Designing a minibinder against Ribonuclease T1

The binder covers a surface of Ribonuclease T1 from Actinomycetes that is built mostly of loops, with charged, polar and aromatic side chains close together. The binder has 81 residues and meets this surface with two helices. Every structure and every effect on binding described here is computed rather than measured.

Target sequence, possibly one domain of the protein: MRTLISAVTLATTVAFGSTAYAAPTAHPTSSSITAIDTCALSSLPSQASDTLKLIHSGGPFPYRQDGTVFSNREGILPSQSSGYYHEYTVKTPGSPDRGARRLIGGGAKTTPAHVYYTGDHYASFCEVDENS

Starting binder: QEEEYKRKLWELSRQIDELTAEMNADDAENAALKAAGKASSKEEQEYKERHRRKFRQLLQLRRRYRELLKRYMEYKRRQAQ

Here is the predicted structure of the unmutated complex.
């Protein structure tokens, strides 16, 4: 005596429209995971280097959000286990808030195997070359 | 006009940070229940439903922040000319 509320038609909208059409260009399904560009540390705002020093020292950090898990919910960075990525604020001089600049550390917390930079509030990233 | 941009950016940033913290906490709680073998089917459904709703809201807030930030940066660029 249970009317199945067919969850119906949800399957219809699985049309992957999002997979095929939401990506205007930049985010293919998986084969271009190697497409994240490299950026020289020297090409970034100097505050990125300051944040990197804090990462290596384990803090203290100026913002309570620094060192928290970055969940990579949009999947722009390579897929990794939960807790692999951590995010840190890169200060924007004159900004009244945290601004849009972040470093993301992947792997060990104070010696991350990979470091990524975003200047546009998680919309795109480059992988930081710390030796440049 | 600059102060109005800043106030709106601050509010959006605060909402994004709060929602992100909520979602991270939800994820940690769900993971702990699973690790303890205590995640019921009902609790898993409620978690997925909350997550889907909050994720949609987060993307909307991030889009608003990015668009407003672009307008602010353009405003500042015009003032520097």
């Amino acid at each position: 005596m249970r009317t199945l509320i067919s969850a119906v038609t949800l399957a219809t909208t699985v049309a992957f429209g999002s997979t095929a059409y939401a990506a205007p260009t930049a985010h293919p399904t998986s084969s271009s995971i190697t497409a994240i560009d490299t950026c020289a540390l020297s090409s970034l705002p100097s505050q990125a280097s300051d944040t990197l020093k804090l990462i290596h020292s384990g803090g203290p950090f100026p913002y309570r959000q620094d060192g928290t898990v970055f969940s990579n919910r949009e999947g722009i960075l390579p897929s990794q286990s939960s807790g692999y990525y951590h995010e840190y604020t890169v200060k924007t001089p004159g900004s009244p808030d945290r601004g849009a600049r972040r470093l993301i550390g992947g792997g060990a917390k104070t010696t991350p195997a990979h470091v990524y930079y975003t200047g546009d509030h998680y919309a795109s990233f480059c992988e930081v070359d710390e030796n440049s | 006009q600059e102060e109005e941009y800043k106030r709106k950016l601050w509010e959006l940033s605060r909402q994004i940070d709060e929602l992100t913290a909520e979602m991270n906490a939800d994820d940690a709680e769900n993971a702990a229940l699973k690790a303890a073998g205590k995640a019921s089917s009902k609790e898993e459904q409620e978690y997925k439903e909350r997550h889907r709703r909050k994720f949609r809201q987060l993307l909307q807030l991030r889009r608003r922040y990015r668009e407003l930030l672009k307008r602010y940066m353009e405003y500042k660029r015009r003032q520097a000319q």

Each variant is made from the baseline, the best design so far, and compared with it. All substitutions are in the binder.

Q: Binder I16, on helix 1, grazes target H121. What does I16L do?

A: The variant is predicted to bind better and becomes the baseline. Leucine also only grazes target H121, so the contacts do not explain the gain. Its greater tendency to form a helix may contribute.

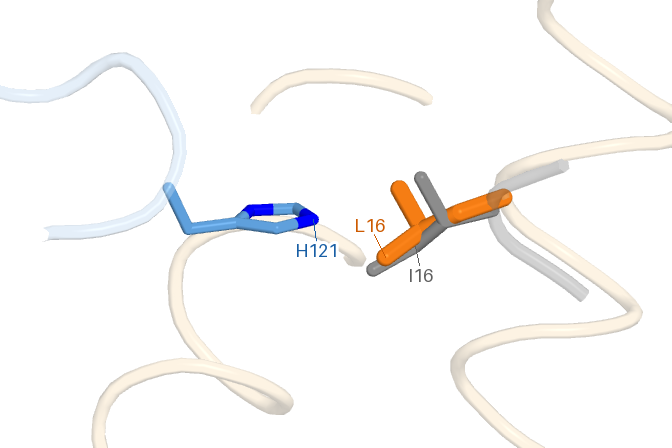
I16L beside target H121, with the old side chain gray, the new one orange and target residues blue. Here and below, any dashes link polar atoms that lie close in one sampled model; the text follows the consensus of the predictions, so the two can differ.

Q: On helix 1, binder T20 brushes target R73 and binder M23 rests against it. How do T20E and M23Q fare together?

A: Computed binding goes up, and both substitutions are carried forward. The new side chains meet target R73 much as the old ones do, and binder L58 now lies against it too. A closer fit around this arginine may help, but neither substitution can be credited alone.

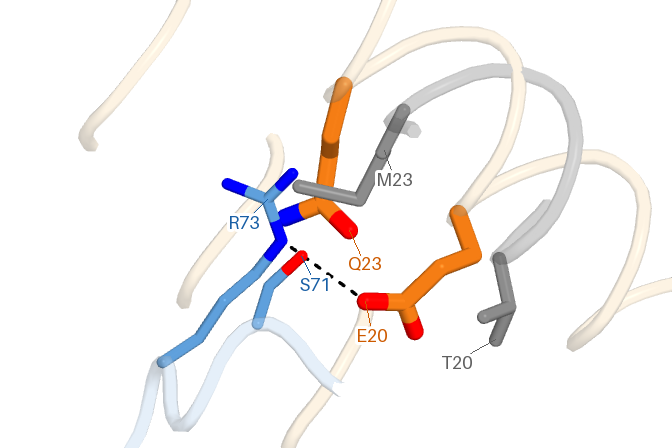
T20E and M23Q with target S71 and R73.

Q: Binder R62, on helix 2, forms a salt bridge with target E74 and leans on target Y122. What follows from R62L?

A: The variant is far less likely to bind, by the model, and is dropped. No reliable placement on the target emerges. Leucine is shorter and uncharged, so losing the salt bridge is a likely cause.

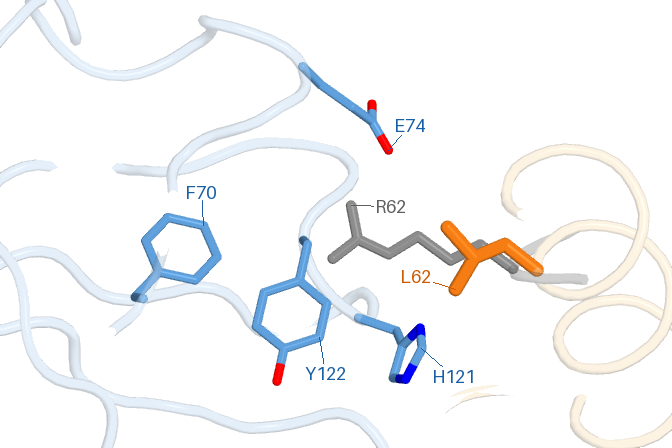
R62L laid onto the earlier design's pose, with target F70, E74, H121 and Y122.

Q: Binder Q23 lies against target R73. What is the effect of Q23F?

A: It underperforms in silico, so glutamine stays. Phenylalanine still contacts target R73. Aromatic rings can pair well with arginine, but this spot may suit a slender, flexible side chain better.

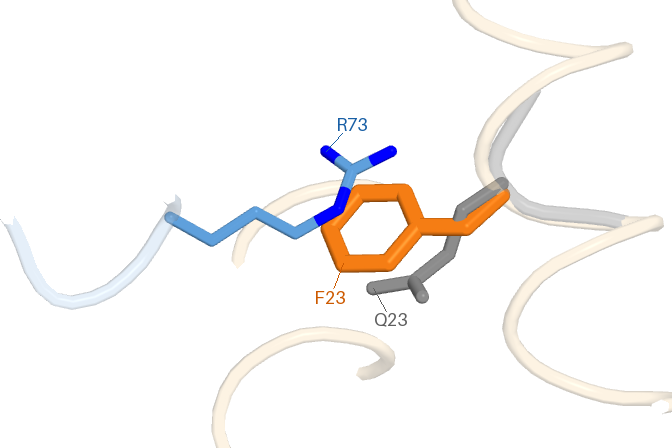
Q23F near target R73, with the old binder laid onto the new pose.

Q: Binder S13, on helix 1, makes only slight contact with target D97. What happens with S13T?

A: The modelled interface deteriorates sharply, and serine is kept. Threonine sits against target G99 and A100, and the whole binder shifts. Binder D17 trades a salt bridge with target R64 for one with target R102, while binder K6 and L58 leave target P96 and R73, respectively. The added methyl group may not fit the original arrangement, and new contacts from binder W10 and L16 apparently do not compensate.

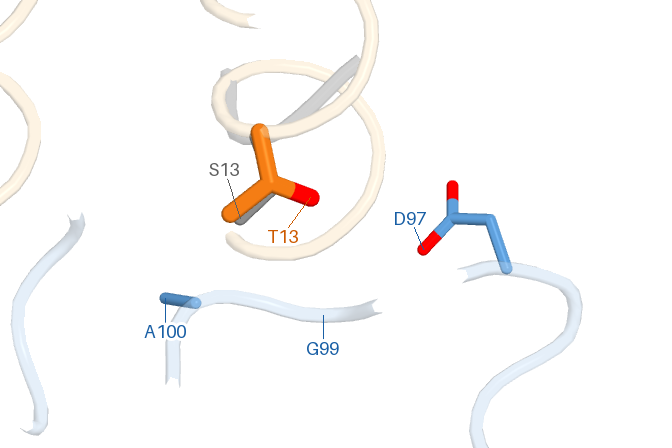
S13T with target D97, G99 and A100, the old binder laid onto the new pose.

Q: Binder Y72, on helix 2, rests on target P96. How does Y72F compare?

A: Computed binding is about the same, and the baseline stands. Phenylalanine keeps the contact with target P96, suggesting that the tyrosine hydroxyl adds little.

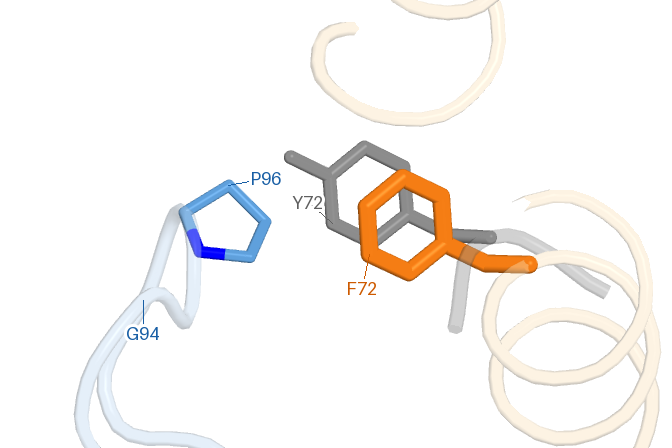
Y72F beside target G94 and P96.

Q: Binder Y65, on helix 2, lies against target D97 and H121 and hydrogen-bonds to target D97 and the backbone of target G99. What does Y65S do?

A: The variant is predicted to bind far worse and is set aside. The model finds no dependable bound arrangement. Serine retains a hydroxyl, but probably lacks both the reach for those hydrogen bonds and the surface to replace the ring.

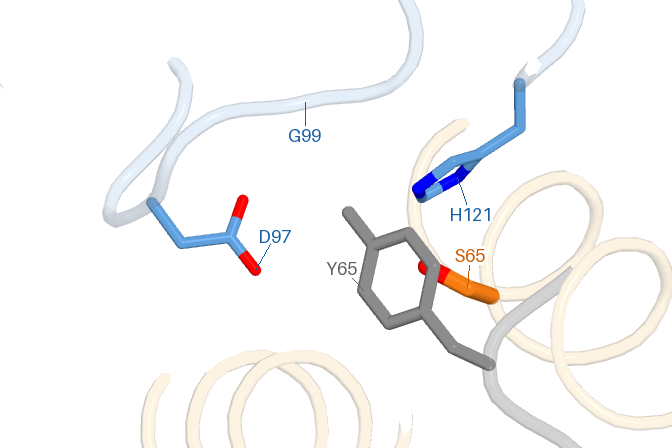
Y65S with target D97, G99 and H121.

Q: Binder W10, on helix 1, has no consistent contact with the target. What comes of W10R?

A: The modelled interface improves, and R10 joins the baseline. The arginine lightly touches target P96 and D97. Elsewhere, binder Q23 and H51 gain hydrogen bonds to target R73, and binder N24 moves its hydrogen bond from that residue to the backbone of target V69. Binder D17 and L69 lose their contacts with target R64 and A100, respectively. A positive charge near the acidic target D97 may help, though the gain could be indirect.

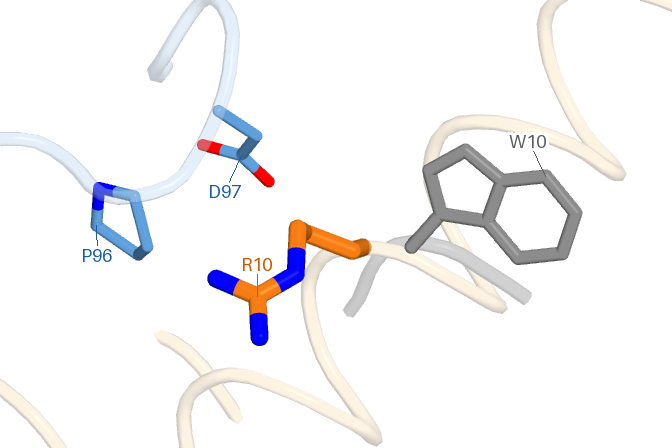
W10R near target P96 and D97.

Q: Binder Q23 now hydrogen-bonds to target R73 as well as lying against it. What happens when Q23M restores the starting residue?

A: Predicted binding hardly moves, and glutamine remains. Methionine keeps the packing without the hydrogen bond. Binder N24 gains hydrogen bonds to target S71 and R73, which may offset that loss and the reduced packing by binder H51, L58 and R66.

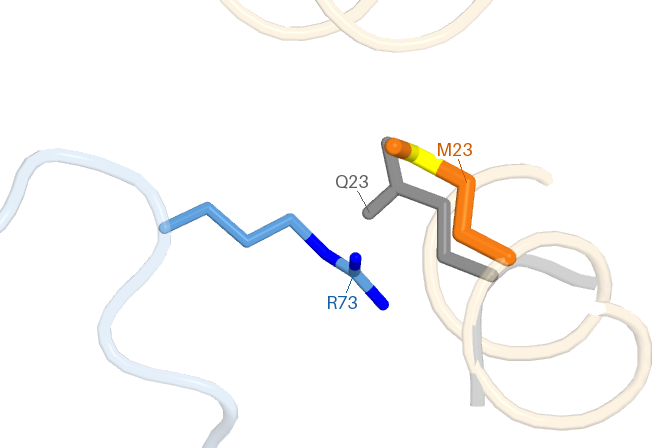
Q23M beside target R73.

Q: Binder E20 sits close to target E87, which is also negatively charged. How does the reversion E20T fare?

A: The two designs perform alike in silico, so glutamate stays. Threonine makes no lasting target contact, and removing the like-charge pairing brings no clear benefit. Thus neither T20E nor M23Q appears individually necessary in this baseline.

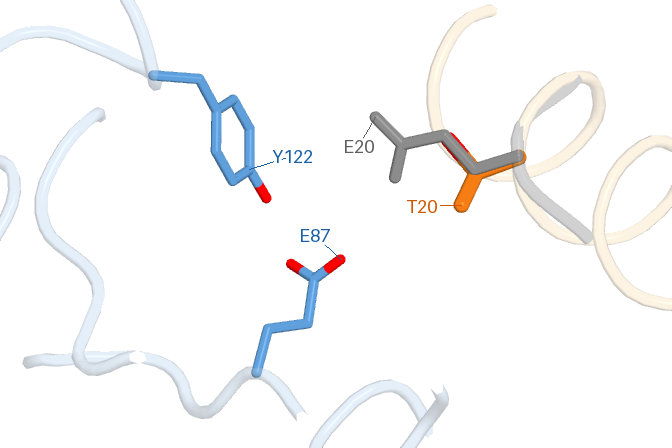
E20T with target E87 and Y122.

Q: Binder L58, on helix 2, sits against target R73. What is the effect of L58F?

A: Computed binding goes down, and leucine is retained. Phenylalanine contacts target H121 instead. Some contacts form elsewhere, but hydrogen bonds from binder S13 to target D97 and from binder Q23 to target R73 disappear. The larger ring may unsettle the fit of helix 1.

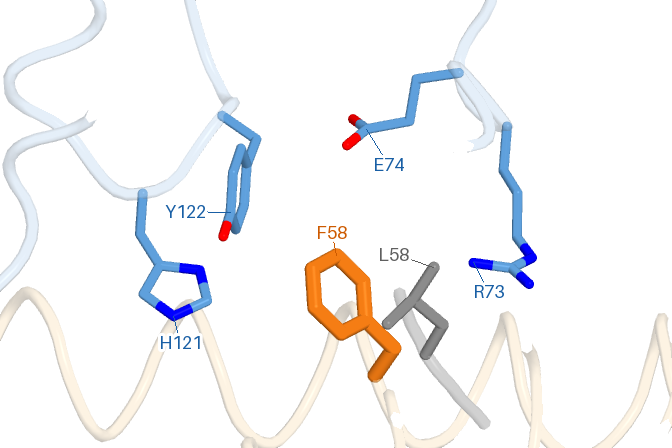
L58F among target R73, E74, H121 and Y122.

Q: Binder L16 just reaches target H121. What does L16H change?

A: The variant is about as likely to bind, by the model, and leucine stays. Histidine nestles against target H121 and Y122, but binder S13, L58 and Y72 lose interactions with target D97, R73 and P96, respectively. Gains and losses may cancel.

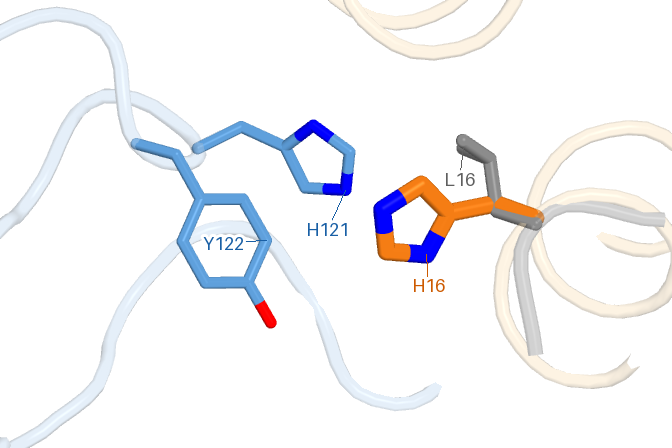
L16H beside target H121 and Y122.

Q: In the baseline, binder R62 still pairs with target E74 and leans on target Y122. How does R62N compare?

A: It underperforms by a wide margin in silico, leaving arginine in place. Asparagine hydrogen-bonds to target H121 but makes neither original contact. A short, neutral polar group seems a poor replacement for a long, charged one.

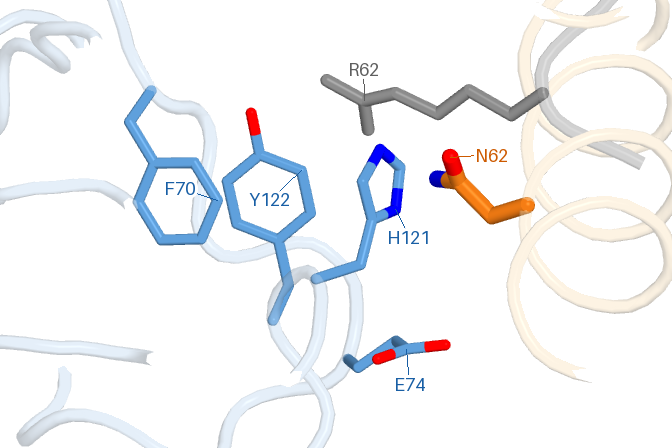
R62N with target F70, E74, H121 and Y122.

Q: On helix 2, binder F55 lies across target R73 and E74, and binder Y72 rests on target P96. What do F55Y and Y72L do together?

A: Computed binding drops steeply, and neither is kept. The binder can no longer be placed with confidence. The added hydroxyl at binder position 55 could crowd the interface, or the ring at 72 could be needed, but the pair does not separate these possibilities.

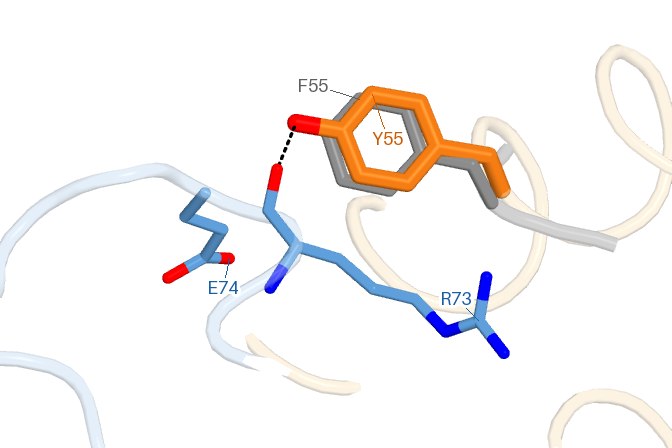
F55Y beside target R73 and E74.

Q: Binder F55 contacts target R73 and E74, while binder R62 engages target E74 and Y122. What follows from F55W with R62K?

A: This pair is predicted to bind much worse, so the baseline holds. Tryptophan touches the same target residues, and lysine keeps the salt bridge but loses target Y122. Binder S13, N24 and H51 lose their baseline hydrogen bonds, although binder N24 gains one to target R73. A salt bridge alone evidently does not secure the fit; the bulkier ring, the lysine or both may be responsible.

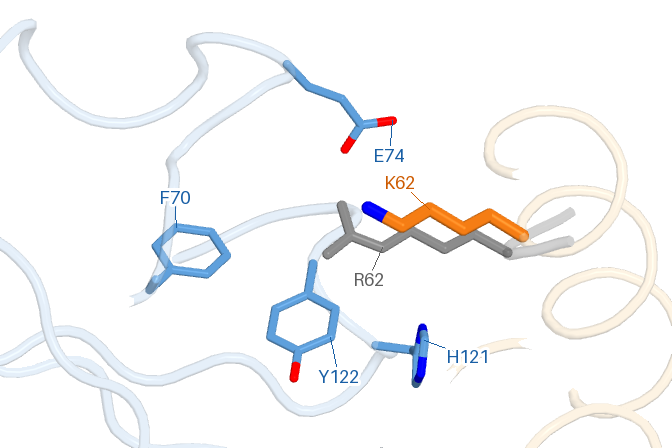
R62K with target F70, E74, H121 and Y122.

Q: Binder R62 reaches from within helix 2 to target E74 and Y122. What happens with R62P?

A: The modelled interface deteriorates greatly, and the substitution is discarded. Proline merely brushes target H121, binder Q23 loses target R73, and binder S13 loses its hydrogen bond to target D97. The missing arginine contacts probably matter, as with leucine and asparagine, and proline may also distort the helix.

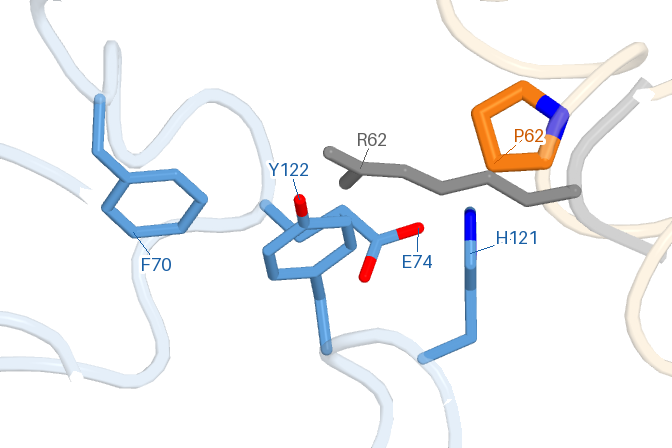
R62P with target F70, E74, H121 and Y122.

The best design overall carries W10R, I16L, T20E and M23Q. It is predicted to bind far better than the start, and its interface is modelled with confidence.

Final binder: QEEEYKRKLRELSRQLDELEAEQNADDAENAALKAAGKASSKEEQEYKERHRRKFRQLLQLRRRYRELLKRYMEYKRRQAQ

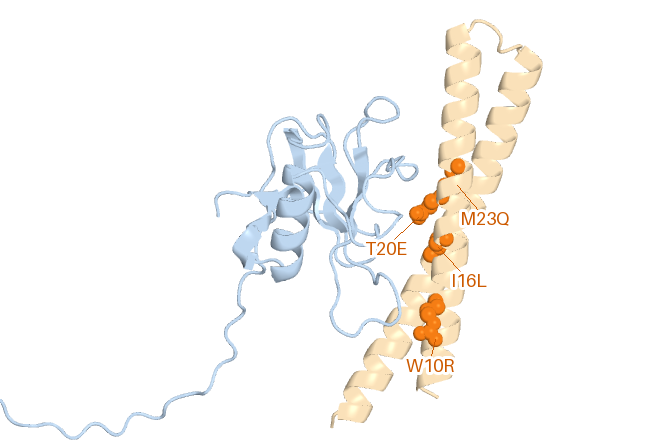
The whole final complex, with the target pale blue, the binder pale orange and side chains that differ from the start as orange spheres.

The predictions favor an interface built around two residues of binder helix 2. Position 62 calls for arginine, which reaches both target E74 and Y122, and position 65 for tyrosine, which lies against target D97 and H121 and hydrogen-bonds to the former. Around target R73, they favor leucine at binder position 58 and a flexible glutamine or methionine at 23. Phenylalanine is the safest choice at binder position 55, though it is changed only in pairs. Binder D17, D27 and R66 form modelled salt bridges with target R98, R73 and E74, respectively, but no variant tests them.

On binder helix 1, the predictions prefer arginine to tryptophan at 10, a small serine at 13, and leucine or histidine at 16, while 20 accepts glutamate or threonine. Either tyrosine or phenylalanine at binder position 72 suits target P96. The changes to avoid, by the model, are replacing binder R62, shrinking binder Y65 to serine, adding a branch at 13, and putting a phenylalanine ring at 23 or 58.